Scientist: The target is a response regulator receiver protein from Alphaproteobacteria: MSSDAPDRILIVEDEDNIALALSHVLKREGMEVSRATDGEAGLKAIRDTRPDLVLLDVMLPTMSGYEVCQAVRADRELAGIKILIMTARGNAMEQRKGLALGADGFIAKPFDLSKLLERTRALLAGEAESSNA

The starting design is a 75-residue minibinder: NPPPDYLSDDFMREFLSQHLTVKEAVAAMKKESKGQVQGAVFIELVQDYVKEKGAKLVSEHPDEIVAFIRRKLAQ

Modelled complex:
């Protein structure tokens, strides 16, 4: 049986109001949410806490979201953590780069609430439904 | 063109001052934000303010409403 504990989400986002809105809606869905405000803090939090899913902005101070994603995928202990890249709308290059670096998906800013929740739950459900994949 | 930051203090203060009632502000934000997360959060928290304070007019006290929203987001 999967854990009854809430899914743990890390938001790596330097814009306060975006992060606050994401945290608010995800907490209302019963998730446990934490935040890092730059790429280096995000990577440290990933290593220290091993969240179930990371919502990862591409444009971050100190370390880009691409660099964070690369570091996570290069570490065998972290490589299975789900990463949802947050990209600018209409920026197909960012989307392609994120996927090539191993992100599990992307969602475009500005975030539609329904799509955010759908993508988040789909990634988490894949982890929960995958017994030995 | 990126959409406004619906949760910036300046945006919220100006937006609330432009609409007399909660119903007007909510309807306008639904049209403006089109389901975007920050707009949805704004709508939810304005409605929570009305439930807690019993207020019907939002244009007369935008600073109080913005402060309420900030407190809720900090929780």
């Amino acid at each position: 049986m999967s854990s009854d504990a809430p899914d743990r989400i890390l938001i790596v986002e330097d814009e306060d109001n975006i992060a606050l809105a994401l945290s608010h809606v995800l907490k209302r869905e019963g998730m446990e949410v934490s935040r890092a405000t730059d790429g280096e803090a995000g990577l440290k939090a990933i290593r220290d806490t091993r969240p179930d899913l990371v919502l990862l902005d591409v444009m971050l101070p100190t370390m880009s979201g691409y660099e964070v994603c690369q570091a996570v995928r290069a570490d065998r202990e972290l490589a299975g953590i789900k990463i949802l890249i947050m990209t600018a709308r209409g920026n197909a290059m960012e989307q392609r780069k994120g996927l090539a670096l191993g992100a599990d998906g992307f969602i475009a800013k500005p975030f539609d609430l329904s799509k955010l929740l759908e993508r988040t739950r789909a990634l988490l459900a894949g982890e929960a439904e995958s017994s030995n994949a | 063109n990126p959409p406004p930051d619906y949760l910036s203090d300046d945006f919220m203060r100006e937006f609330l001052s432009q609409h007399l009632t909660v119903k007007e502000a909510v309807a306008a934000m639904k049209k403006e934000s089109k389901g975007q997360v920050q707009g949805a959060v704004f709508i939810e928290l304005v409605q929570d303010y009305v439930k807690e304070k019993g207020a019907k007019l939002v244009s007369e006290h935008p600073d109080e409403i913005v402060a309420f929203i900030r407190r809720k987001l900090a929780q």

How does it sit?

Colleague: All structures here are modelled, so every effect on binding is a prediction rather than a measurement. The binder's third helix lays Val37, Val41, Glu44 and Leu45 along the target helix bearing Ala21, His24, Val25 and Arg28. Binder Gly35 and Val37 form backbone hydrogen bonds with target Leu113 and Phe111, while binder Asp5, Leu7 and Arg70 hydrogen-bond to target Asn17.

Scientist: Would the E32A variant outcompete the starting design for the target?

Colleague: Plausibly not; they look evenly matched, so the start remains the running best. Neither glutamate nor alanine keeps a contact with the target from this spot in the binder's second helix.

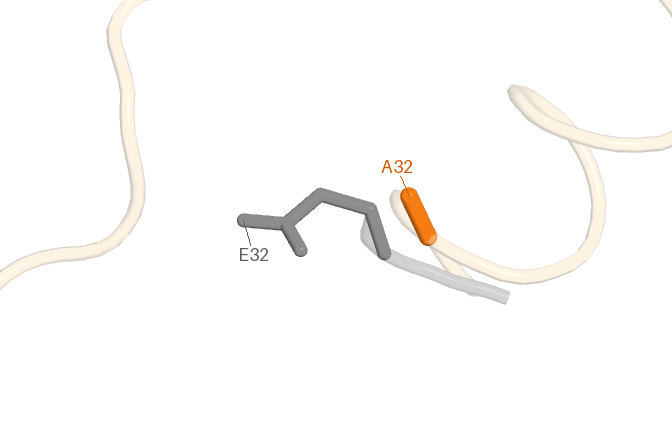
E32A, with no target residue close enough to draw; close-ups show old side chains in gray, new ones in orange and target residues in blue. Each close-up shows one of several predicted models, with close polar atoms joined by dashes; the text follows the consensus of the predictions, so the two can differ.

Scientist: True or false: relative to the running best, R70H would favor binding.

Colleague: False; it is predicted to disfavor binding heavily. Arg70, in the binder's fourth helix, hydrogen-bonds to target Asn17. Histidine is shorter and may not span that gap, though the variant has no reliable pose in which to check.

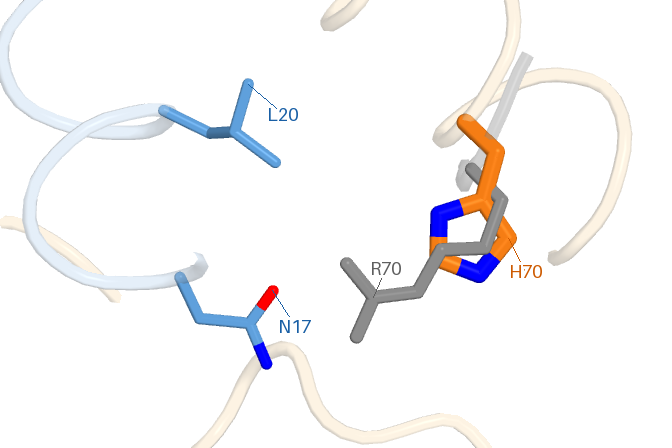
R70H beside target Asn17 and Leu20.

Scientist: Would S8H with V37I be a step backward?

Colleague: No, in the predictions it is more like standing still, and neither edit is kept. Binder loop residue 8 only grazes target Asn17 either way. Ile37 retains valine's contacts with target Ala21, Val25, Phe111 and Leu113 and adds Leu22, without evident benefit to the pair.

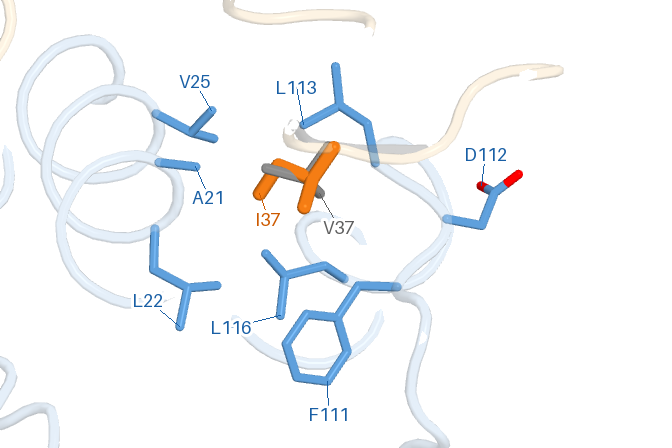
V37I among target Ala21, Leu22, Val25, Phe111 and Leu113.

Scientist: If we make S8A and V37L, do we lose affinity?

Colleague: No, we are predicted to gain it, and this becomes the running best. Ala8 still just brushes target Asn17. Leu37 keeps the backbone bond, adds target Leu22 and trades Leu113 for Leu116. Leucine branches farther from the backbone than valine and may fill this hydrophobic pocket better, but the two edits share the credit.

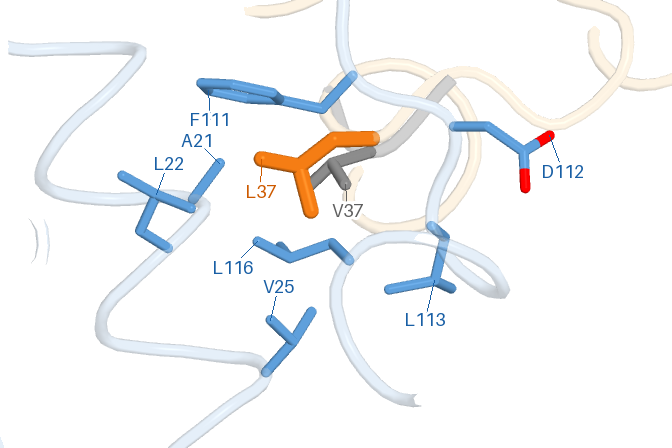
V37L among target Ala21, Leu22, Val25, Phe111 and Leu116.

Scientist: Would L45N outcompete the running best?

Colleague: No, plausibly it would lose. Binder Leu45 rests against target His24. Asparagine hydrogen-bonds to that ring instead, and binder Leu73 loses touch with target Leu20. The new bond apparently does not repay the lost nonpolar packing.

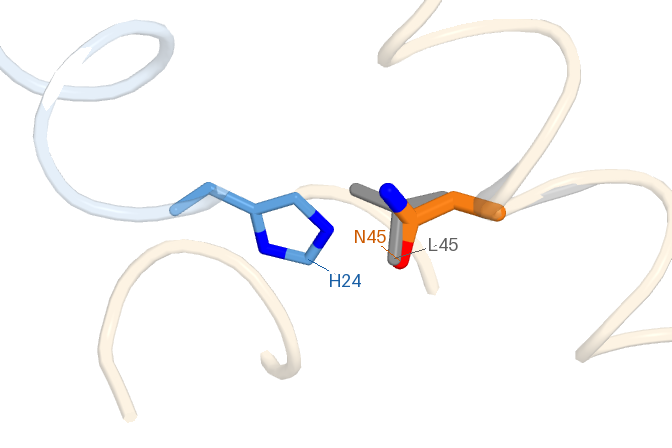
L45N next to target His24.

Scientist: True or false: V41M would favor binding.

Colleague: False; computed binding is far worse. Binder Val41 nestles against target Ala21 and His24, while the methionine variant finds no dependable placement. A longer side chain may not fit between the helices.

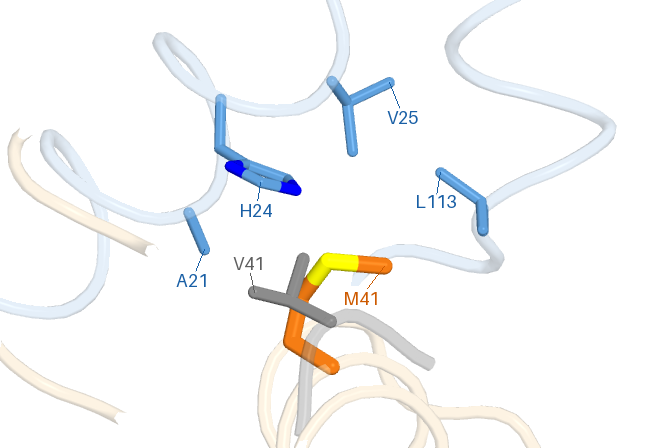
V41M near target Ala21, His24, Val25 and Leu113.

Scientist: Would L37F with L73S be a step backward?

Colleague: Yes, predicted binding worsens sharply, and the pose becomes uncertain. Phenylalanine could overfill the pocket around binder Leu37, while serine would give up much of binder Leu73's packing against target Leu20 and His24. Either or both could be responsible.

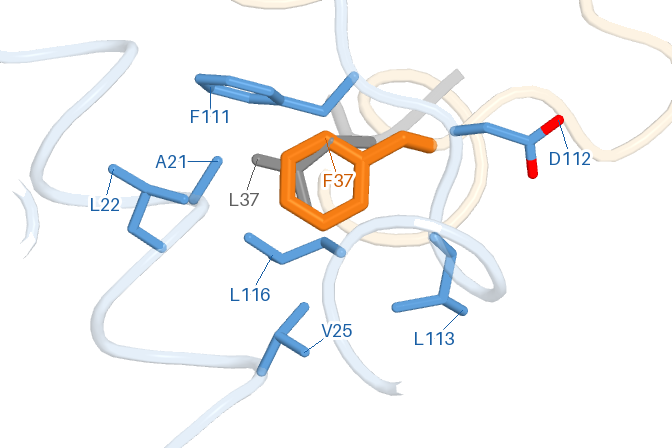
L37F among target Ala21, Leu22, Val25, Phe111 and Leu116.

Scientist: If we make Q38L, do we lose affinity?

Colleague: No, the modelled affinity rises, and Leu38 joins the running best. Both residues only skim target Asn17, Ile18 and Ala21 from the binder's third helix, so contacts don't explain the gain. Leucine may simply suit this largely nonpolar edge better.

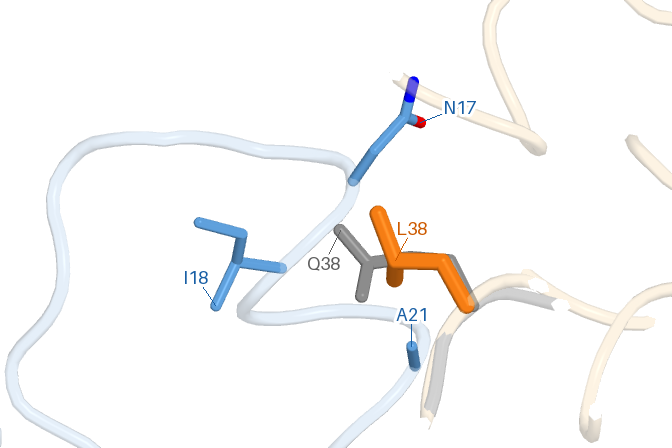
Q38L near target Asn17, Ile18 and Ala21.

Scientist: Would N1Q outcompete the running best?

Colleague: Plausibly not; they look level, so Asn1 stays. This swaps one amide for another at the binder's tip, and neither engages the target consistently.

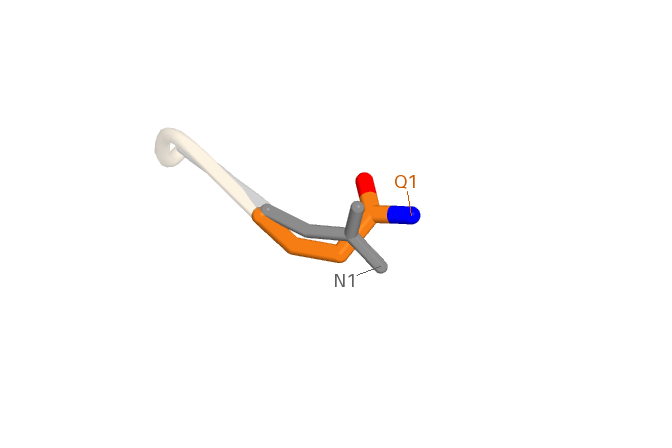
N1Q, with no target residue near enough to show.

Scientist: True or false: L7M with E44D would favor binding.

Colleague: False; predicted binding is essentially unaffected, and the running best stands. Met7 keeps leucine's backbone bond and packing with target Asn17 and adds Ala21. The shorter Asp44 preserves the hydrogen bond to target His24 and the salt bridge to Arg28, but not the packing on them. Binder Gln75 also loses its bond to target Lys27. Gains and losses may cancel.

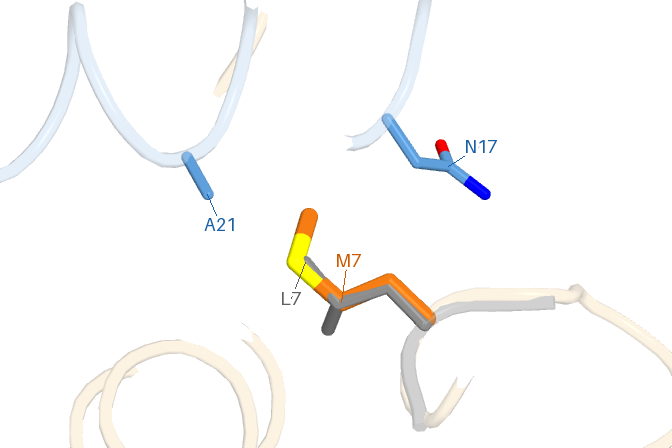
L7M beside target Asn17 and Ala21.

Scientist: Would L38Y be a step backward?

Colleague: Yes, a large one in the predictions. Tyrosine presses on target Asn17, Ile18 and Ala21, which leucine only skims, and hydrogen-bonds to Ile18's backbone. However, binder Asp5 and Leu7 stop packing on Asn17, and binder Leu37 loses target Leu116. The bulky ring seems to make its contacts at its neighbors' expense.

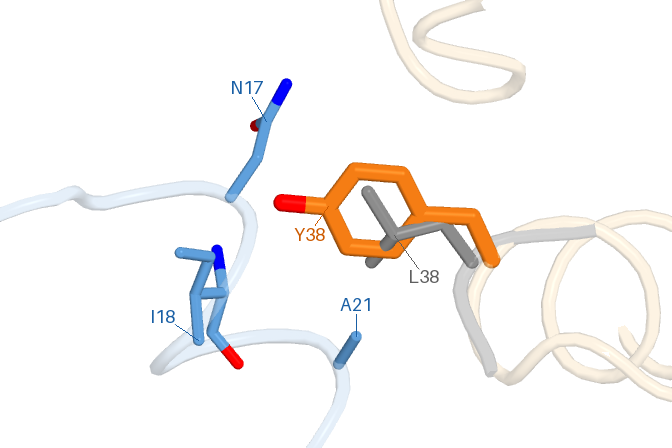
L38Y against target Asn17, Ile18 and Ala21.

Scientist: If we make V41Q, do we lose affinity?

Colleague: Yes, expected affinity falls steeply, and no convincing pose emerges. Like methionine, glutamine is longer than valine, so the space by target Ala21 and His24 probably needs something compact. Burying an amide could add to the cost.

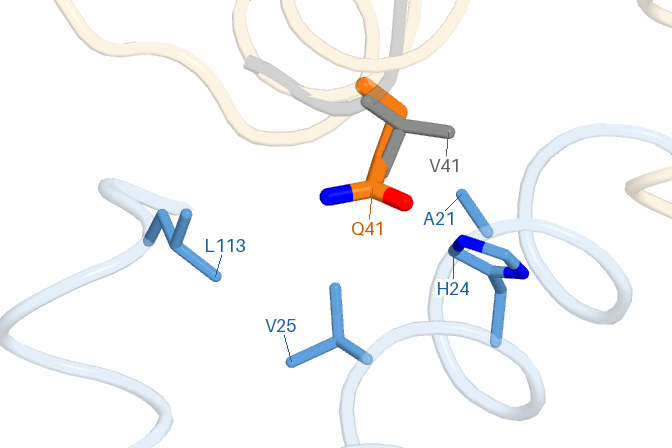
V41Q near target Ala21, His24, Val25 and Leu113.

Scientist: Would A25F outcompete the running best?

Colleague: Yes, plausibly it would, and it is carried forward. Binder residue 25, in the second helix, has no lasting target contact before or after, but binder Leu38 now settles against target Ala21. The phenylalanine may act indirectly, by adjusting the binder's own packing.

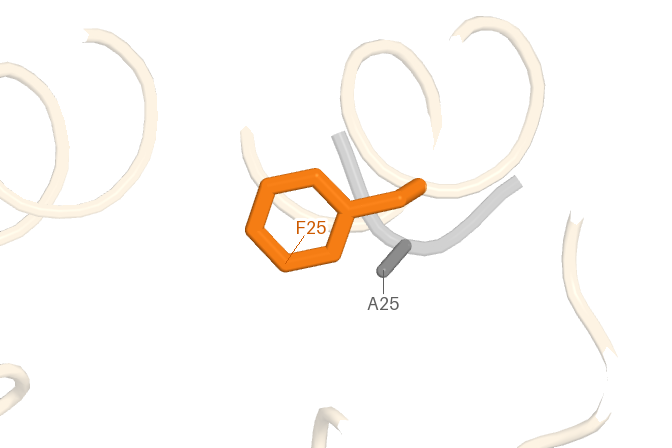
A25F, with no target residue close enough to appear.

Scientist: True or false: L38D would favor binding.

Colleague: False; it is predicted to weaken binding greatly. Leu38 now packs against target Ile18 and Ala21, whereas aspartate scarcely reaches Ala21. Binder Leu7 gains Ala21, but binder Asp5, Ala40 and Glu44 lose packing on target Asn17, Leu113 and Arg28, respectively. A short, charged group likely suits this nonpolar patch poorly.

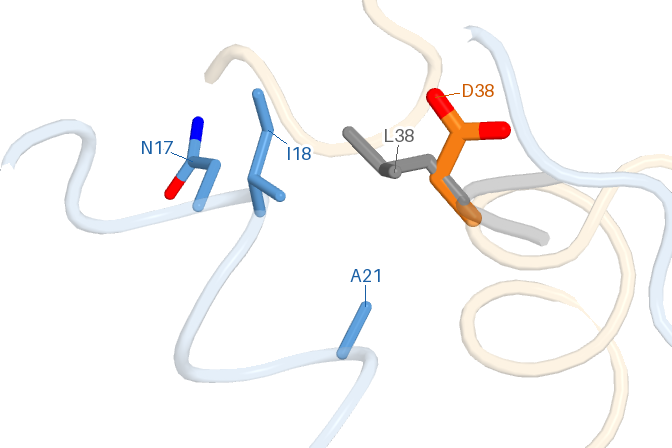
L38D near target Asn17, Ile18 and Ala21.

Scientist: Would L37S be a step backward?

Colleague: Yes, modelled binding worsens a great deal. Serine keeps the backbone bond and packing with target Phe111 and touches Leu113, but abandons Ala21, Leu22, Val25 and Leu116. Binder Gly35 loses its backbone bond, and binder Leu38 and Ala40 lose packing too. Filling this pocket seems to hold the surrounding interface together.

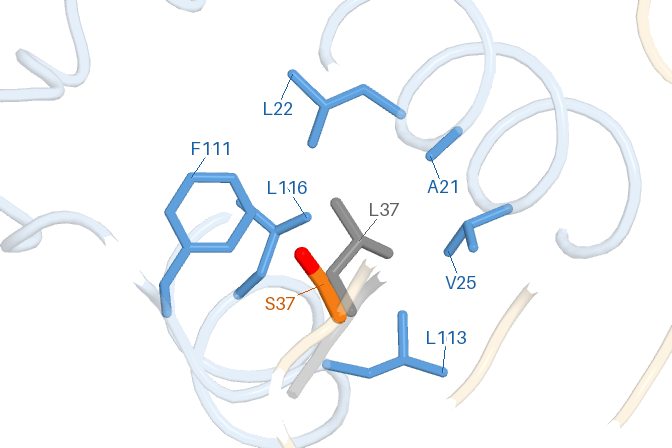
L37S among target Ala21, Leu22, Val25, Phe111, Leu113 and Leu116.

Scientist: If we make L7N and K34N, do we lose affinity?

Colleague: Yes, predicted affinity drops a long way, with no trustworthy pose. Binder Leu7 packs on target Asn17 and bonds to it through the backbone, while binder Lys34 only brushes target Asp112. Losing nonpolar bulk or a positive charge in these loops could matter, but the effects can't be separated.

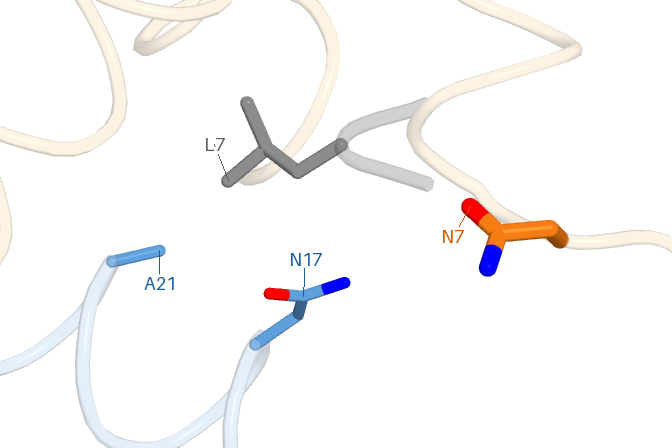
L7N near target Asn17 and Ala21, with the variant laid onto the earlier design's pose.

Scientist: Which design is best overall?

Colleague: The one carrying S8A, A25F, V37L and Q38L, which has a confidently modelled interface and is predicted to bind far better than the start: NPPPDYLADDFMREFLSQHLTVKEFVAAMKKESKGQLLGAVFIELVQDYVKEKGAKLVSEHPDEIVAFIRRKLAQ

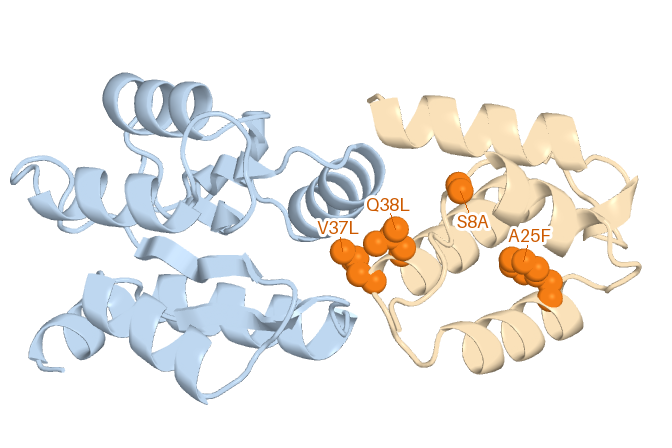
The final complex, with the target in pale blue, the binder in pale orange and side chains that differ from the start as orange spheres.

Scientist: So what does this target want from a binder?

Colleague: The predictions favor a medium-sized aliphatic residue such as leucine at binder position 37, in the pocket formed by target Ala21, Leu22, Val25, Phe111 and Leu116, with backbone bonds to Phe111 and Leu113 alongside. They favor leucine at 38, compact valine at 41 and nonpolar packing on target His24 from 45. Around that core, they favor keeping Arg70 by target Asn17 and an acid at 44 facing target Arg28, with phenylalanine at 25 as indirect support. The nonpolar residues at 7 and 73 look worth keeping, though that evidence comes only from paired edits.

They disfavor serine at 37, tyrosine or aspartate at 38, longer side chains at 41, and new hydrogen bonds that come at the price of existing packing.